Designing a minibinder for orange carotenoid protein

This site on cyanobacterial orange carotenoid protein posed a problem of mixed chemistry. Greasy side chains lay among arginines, acids and amides, and covering such polar groups takes away the water that normally satisfies them. The starting binder was a helical protein of 81 residues. All structures and effects on binding were computed, not measured.

Target sequence: MTFTNYSNFNSTLRLTKAVPPTVAAFKRLDANDQLGVLWAIYQHMDQEGWIAIATLGTARLKLAQGLLHQIKLMSCSEQLQAMCDLLNKANTPITRAYGLFKNNKLVFWHQLAVLICSGEVVPVPADYQLSPAATEVFNQVMLFDFGRKVQFLRRVVADMGIDPMAI

Starting binder: SVSMKIIYFLFAKFVKEVAENEEEAFELAEGLDEFTDELLEADSEKEMKKALKKFKKRLLKVLPDKEEEIQKLIEAIMKAL

In silico complex, binder last:
Amino acid sequence: MTFTNYSNFNSTLRLTKAVPPTVAAFKRLDANDQLGVLWAIYQHMDQEGWIAIATLGTARLKLAQGLLHQIKLMSCSEQLQAMCDLLNKANTPITRAYGLFKNNKLVFWHQLAVLICSGEVVPVPADYQLSPAATEVFNQVMLFDFGRKVQFLRRVVADMGIDPMAI
Amino acid sequence: SVSMKIIYFLFAKFVKEVAENEEEAFELAEGLDEFTDELLEADSEKEMKKALKKFKKRLLKVLPDKEEEIQKLIEAIMKAL
């Protein structure tokens, strides 16, 4: 299926210039808003997009499984702290383990979202309200075509955690 | 250029057919990530063809015995572009 969806074409032309500024805006959000934006993106990406990402994620999942299993066994407050620590680049065993991932960081976050849906990881509160800045980031990401949504996600998750090999 | 979802679908099918283990699948997916970034940033047909050439090279490094399957994937992607 095809290049030629007219509304997607118009959105694509408008969006190609916006990925780097949108990543920068995401990085300026506090950790709770970052988690909220990621959750909102997960909920609003279409089913075909998630099938494609999940298929590729199977190929990458085993390398992230140890950390995912660790997080599943934590209390709800510890799980939230671990996710915030990744976003805030705290120096913890969790963020260092994440920092050793290569191209499987997005798979890790996708699987966390699946675990939130199954109730094994702390859910985003149903009444959580994104700040105006976070809402603007979410709205910009929703205007991106599929490829640019994935590029945005890969870029923001790559910058999380710490690289233990750099220090 | 047009349908990144089609490229992801073709690639996912390719990986399921040719990868014998998770390490091969991981390395192939790394090549896809690099390719799709190059494709999204390409400003010309020349740059798109360069990205395709690099992608084919990366896939052959991982699976040197699958040149025919890799060439079929590259041709299918070219048709989608």
């Amino acid at each position: 299926m095809t290049f030629t969806n007219y509304s997607n074409f118009n959105s694509t032309l408008r969006l190609t210039k916006a990925v780097p500024p949108t990543v920068a805006a995401f990085k300026r959000l506090d950790a709770n808003d970052q988690l909220g934006v990621l959750w909102a993106i997960y909920q609003h990406m279409d089913q075909e997009g998630w099938i494609a990402i999940a298929t590729l994620g199977t190929a990458r999942l085993k390398l992230a499984q140890g950390l995912l299993h660790q997080i599943k066994l934590m209390s709800c407050s510890e799980q939230l702290q671990a996710m915030c620590d990744l976003l805030n680049k705290a120096n913890t065993p969790i963020t260092r383990a994440y920092g050793l991932f290569k191209n499987n960081k997005l798979v890790f976050w996708h699987q966390l979202a699946v675990l939130i849906c199954s109730g094994e990881v702390v859910p985003v509160p149903a009444d959580y309200q994104l700040s105006p800045a976070a809402t603007e980031v979410f709205n910009q990401v929703m205007l991106f075509d599929f490829g640019r949504k994935v590029q945005f996600l890969r870029r923001v998750v790559a910058d999380m955690g710490i690289d233990p090999m750099a220090i | 250029s047009v349908s990144m979802k089609i490229i992801y679908f073709l690639f996912a099918k390719f990986v399921k057919e040719v990868a014998e283990n998770e390490e091969e699948a991981f390395e192939l997916a790394e090549g896809l990530d690099e390719f799709t970034d190059e494709l999204l940033e390409a400003d010309s047909e020349k740059e798109m063809k360069k990205a395709l050439k690099k992608f084919k090279k990366r896939l052959l490094k991982v699976l040197p015995d699958k040149e025919e399957e890799i060439q079929k994937l590259i041709e299918a992607i070219m048709k989608a572009l």

A script made each mutant by changing the best binder so far, called the parent sequence.

The first mutant was Asp33Glu/Asp37Phe, in the binder's second helix. Both aspartates had formed salt bridges with target Arg154, while Asp33 also paired with target Arg60 and Asp37 hydrogen-bonded to target Gln151. The combination was predicted to be very damaging and gave no reliable bound structure. Phenylalanine cannot replace those polar bonds, a plausible cause, although the longer acid at 33 may have contributed.

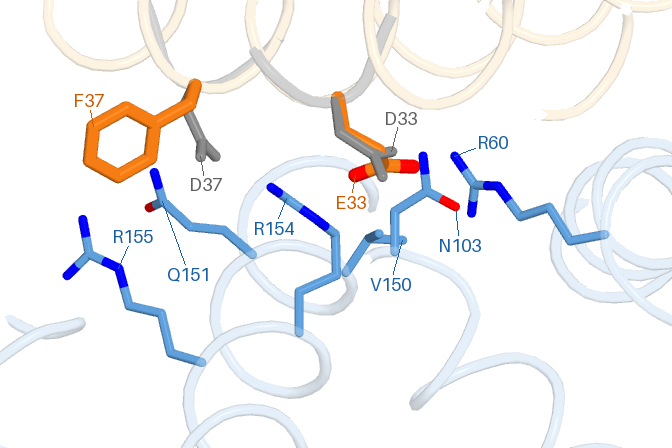
Asp33Glu/Asp37Phe laid onto the parent's pose near target Arg60, Gln151 and Arg154, with old side chains gray, new ones orange and target residues blue. Here and below, any dashes link polar atoms that lie close in one sampled model; the discussion ignores those that don't recur across predictions.

Lys5Leu/Asp37Gly replaced the same aspartate at 37, along with a first-helix lysine that had paired with target Asp46 and rested against target Phe146. This was expected to hurt badly, and the binder could not be placed with confidence. Each change removed a salt bridge, and glycine can also loosen a helix, so either could have been responsible.

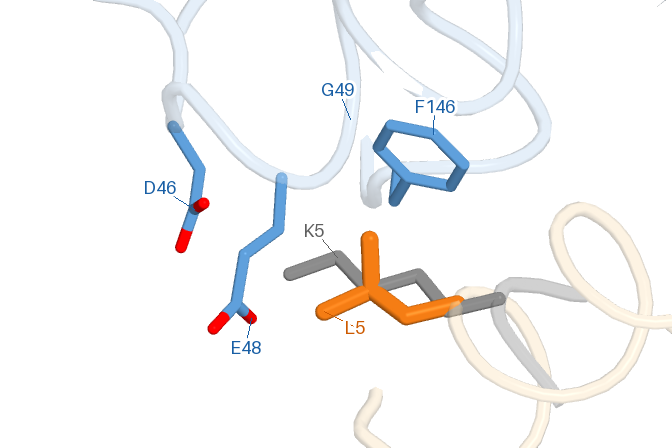
Lys5Leu beside target Asp46, Glu48 and Phe146.

Next came Lys16Asn/Ala25Ser/Asp37His/Glu41Lys. Binder Lys16 had no steady partner, Ala25 grazed target Ala59, and Asp37 and Glu41 paired with target Arg154 and Arg155, respectively. The set was predicted to be very harmful, leaving no dependable pose. Removing acids and adding a lysine opposite those arginines probably spoiled the charge match.

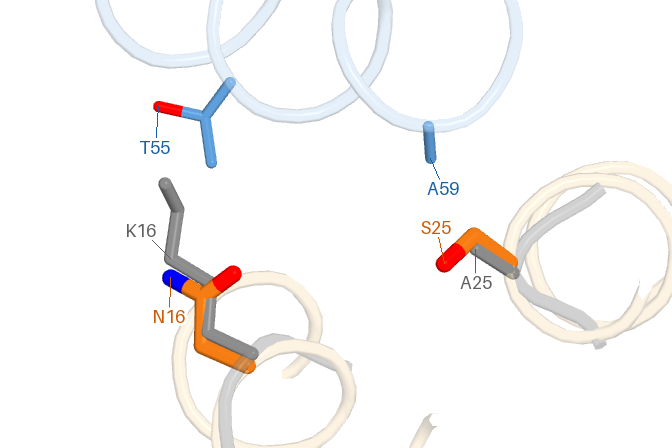
Lys16Asn/Ala25Ser laid onto the parent's pose near target Thr55 and Ala59.

Ala25Lys/Glu30Asp altered lightly engaged positions in the second helix: the alanine had brushed target Ala59, and the glutamate target Arg60, Lys102 and Asn103. Predicted to be helpful, this mutant became the parent sequence. Binder Lys25 now lay against target Ala59, while Asp30 only skimmed target Asn103. The lysine's long hydrocarbon stem may have added useful contact, but neither change was tested alone.

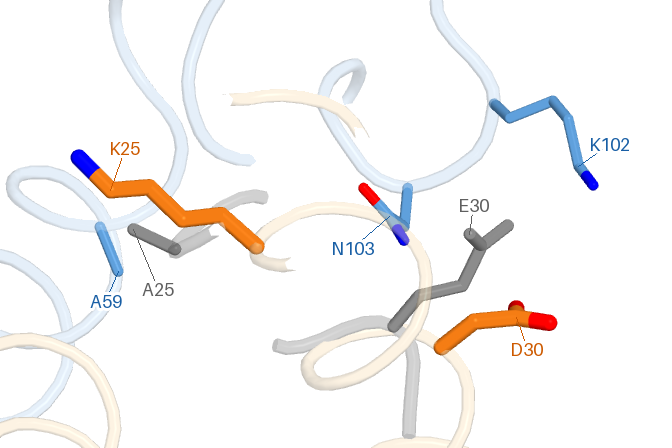
Ala25Lys/Glu30Asp with target Ala59, Lys102 and Asn103.

In Lys5Tyr/Leu40Tyr, tyrosines replaced the lysine paired with target Asp46 and a second-helix leucine nestled against target Gly147, Arg148 and Gln151. The pair was predicted to be severely damaging, and no trustworthy complex emerged. The lost salt bridge could explain this, as could a ring too large for the leucine's place.

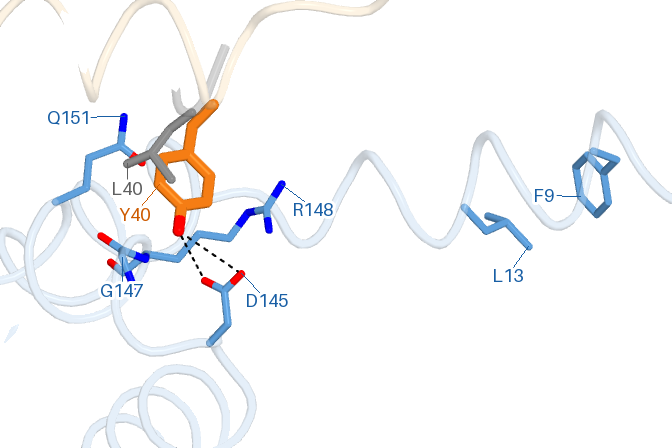
Leu40Tyr near target Gly147, Arg148 and Gln151.

Asp33Phe exchanged the acid bridging target Arg60 and Arg154 for an aromatic ring. It was expected to hurt and was dropped. The ring contacted target Asn103 and Arg154, which apparently did not repay the lost salt bridges, even though binder Glu23 picked up target Arg60.

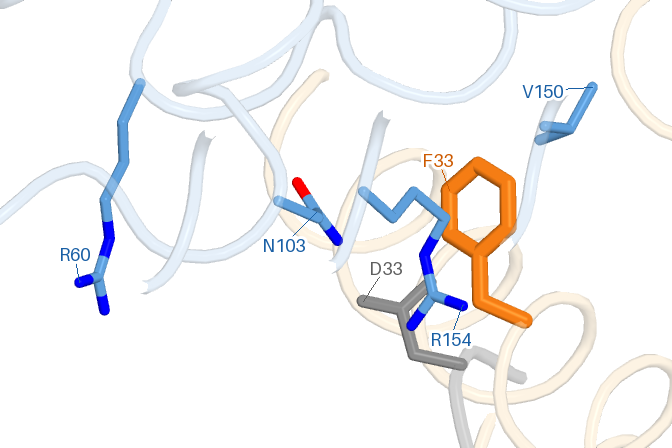
Asp33Phe among target Arg60, Asn103 and Arg154.

Met4Ile changed a first-helix residue lying against target Phe146 and Gly147. The change was predicted to be harmful. Isoleucine kept the same partners, so local contacts did not explain the result. Farther away, the binder lost contacts with target Phe3 and Asn5, perhaps reflecting a shift in its seating.

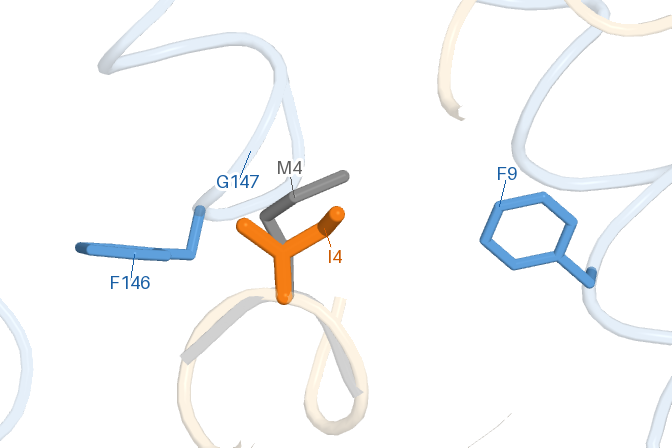
Met4Ile beside target Phe9, Phe146 and Gly147.

Glu23Asp/Phe26Glu fell near the start of the second helix. The glutamate had no lasting contact, whereas the phenylalanine touched target Leu63, Lys102 and Asn103. This mutant was predicted to be advantageous and became the parent sequence. Binder Glu26 gave up the ring's packing but kept a backbone hydrogen bond to target Asn103, which also gained a hydrogen bond from binder Asp30. An acid may have suited the positive surroundings of target Arg60 and Lys102, though the two changes were not separated.

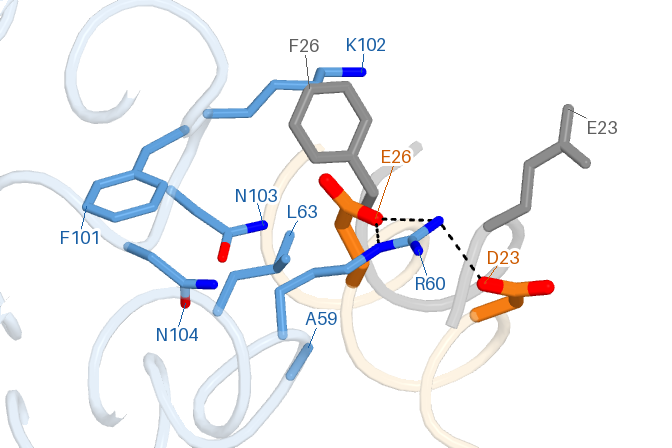
Glu23Asp/Phe26Glu near target Arg60, Leu63, Lys102 and Asn103.

Lys5Pro/Leu40His returned to the lysine facing target Asp46 and the leucine beside target Gly147. It was expected to hurt greatly, and no convincing pose was found. Proline both removes the charge and tends to disrupt helices, while histidine may have been too polar for position 40.

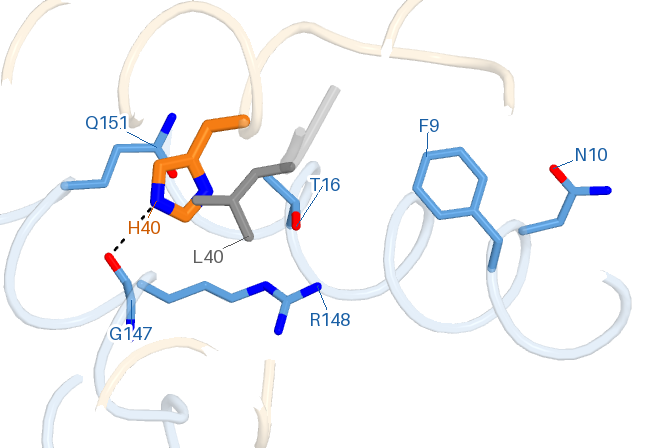
Leu40His with target Gly147, Arg148 and Gln151.

Ala42Thr/Met48Leu involved a loop alanine that grazed target Asn10 and a third-helix methionine touching target Phe3 and Tyr6. Together they were predicted to be harmful. The threonine gained a backbone hydrogen bond to target Asn10, but the leucine lost target Tyr6. Flexible methionine may have fitted those rings better, although a backbone bond between binder Glu26 and target Asn103 also disappeared.

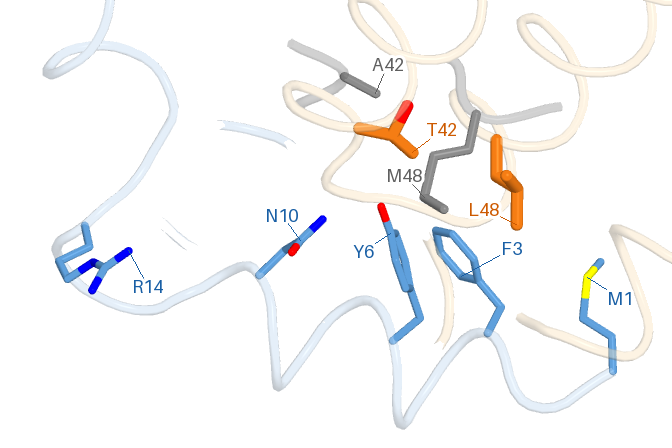
Ala42Thr/Met48Leu near target Phe3, Tyr6 and Asn10.

Asp33Phe then came up again, in a parent sequence carrying Asp23 and Glu26. Here the aspartate at 33 paired only with target Arg154. The change was predicted to be helpful and was carried forward. The ring reached target Leu56 as well as Asn103 and Arg154. The reversal probably reflected a better trade: there was no bridge from position 33 to target Arg60 to lose, and there was a hydrophobic contact to gain.

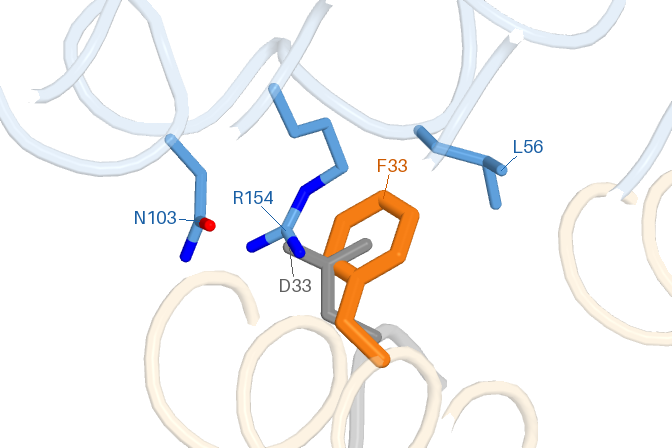
Asp33Phe among target Leu56, Asn103 and Arg154.

In Phe11Tyr/Leu32Phe/Leu40Ile/Asp65Gly, the old residues at 11 and 32 had leaned on target Leu56, the leucine at 40 met target Gly147, Arg148 and Gln151, and the loop aspartate had no regular partner. The set was expected to help and became the parent sequence. The replacements kept the same partners, while binder Phe9 gained packing against target Glu48, and Asp37 against target Gln151. A closer overall fit seemed likely, but no single change could be credited.

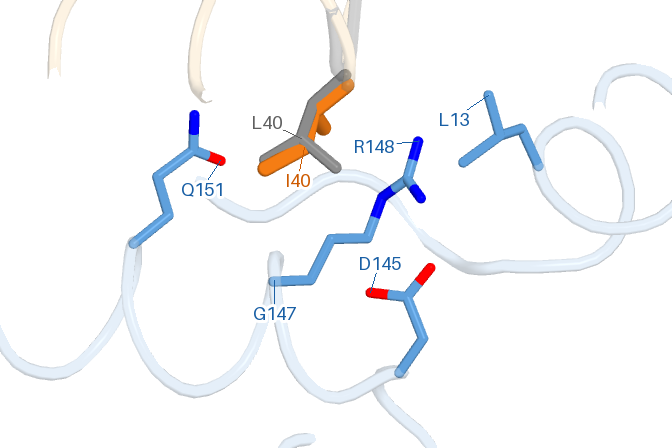
Leu40Ile beside target Gly147, Arg148 and Gln151.

Ser1Pro/Ile40Arg replaced the terminal serine, which had skimmed target Asp145 and Phe146, and the isoleucine against target Gly147, Arg148 and Gln151. This was predicted to be highly damaging. The arginine retained only target Arg148, and binder Asp37 lost its salt bridge to target Arg154. A long, positive side chain probably sat poorly on this arginine-rich helix.

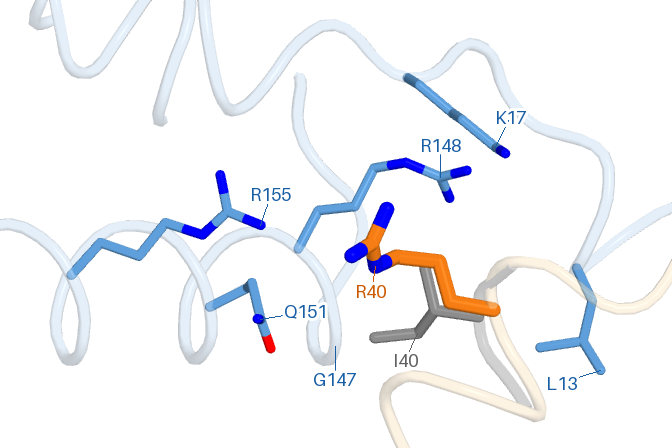
Ile40Arg near target Arg148, Gln151 and Arg155.

Glu22Asp/Lys25Arg/Ile40Val/Glu45Gln ranged across the interface. The old residues had contacted, in order, target Arg60, Ala59, the patch around Gly147, and Phe3 and Tyr6. The mutant was predicted to be tolerated but roughly neutral, so the parent sequence stayed. Most partners were retained, and although the valine lost target Gln151, binder Glu41 gained a hydrogen bond to it. Similar side chains apparently did similar jobs, or small effects cancelled.

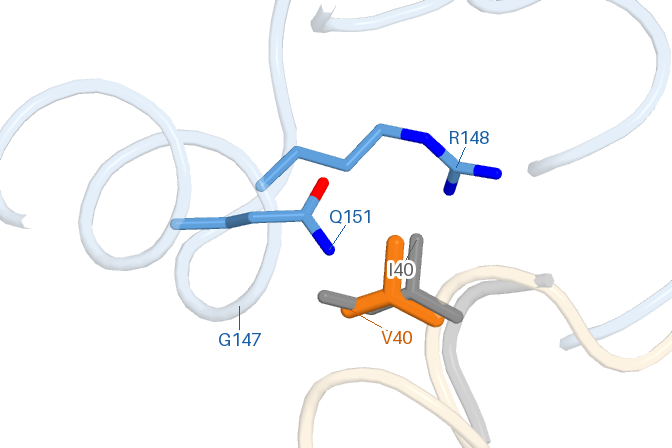
Ile40Val with target Gly147, Arg148 and Gln151.

Tyr8Met/Ala29Gly changed a first-helix tyrosine touching target Leu56, Phe146 and Val150, and a second-helix alanine against target Asn103. The pair was expected to hurt. Methionine kept the tyrosine's partners, but glycine hardly reached target Asn103, and binder Phe33 lost that contact too. Thinner packing there, a more flexible helix or the missing ring could each have mattered.

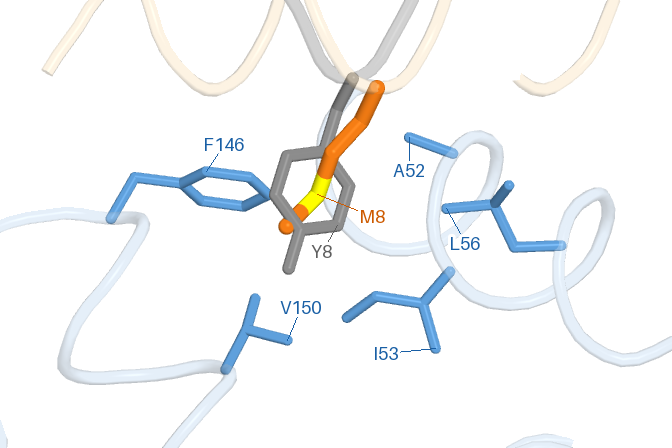
Tyr8Met among target Leu56, Phe146 and Val150.

The best design overall carried Phe11Tyr/Glu23Asp/Ala25Lys/Phe26Glu/Glu30Asp/Leu32Phe/Asp33Phe/Leu40Ile/Asp65Gly. Together these changes were predicted to be highly advantageous relative to the start, and the interface was modelled with confidence.

Final binder: SVSMKIIYFLYAKFVKEVAENEDEKEELADGFFEFTDELIEADSEKEMKKALKKFKKRLLKVLPGKEEEIQKLIEAIMKAL

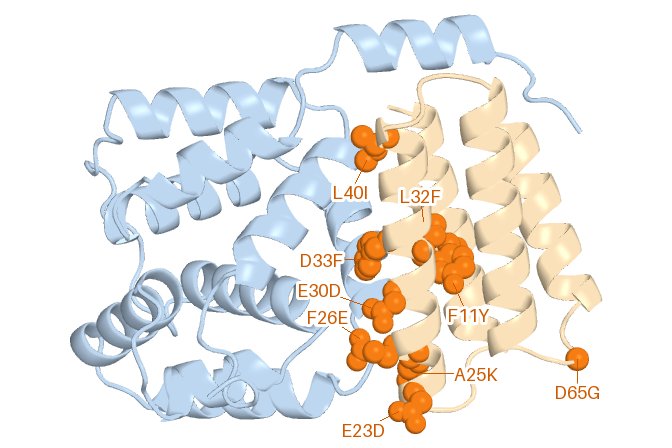
The final complex, with the target pale blue, the binder pale orange and side chains that differ from the start as orange spheres.

The predictions favored an aromatic center, with binder Tyr8, Tyr11, Phe32 and Phe33 gathered around target Leu56. Around it they favored matched polar groups: binder Lys5 opposite target Asp46, binder Asp37 opposite target Gln151 and Arg154, and acids at binder positions 22, 23, 26 and 30 facing target Arg60 or Asn103. Binder position 40 suited a branched aliphatic side chain, and binder Met48 covered target Phe3, Tyr6 and Phe9.

The predictions argued against isoleucine at binder position 4. From combined changes only, they also argued against losing binder Lys5 or Asp37, putting a ring or a positive charge at 40, and replacing Tyr8, Ala29 or Met48. At position 33, they favored phenylalanine only in the setting where it reached target Leu56 and displaced no salt bridge to target Arg60.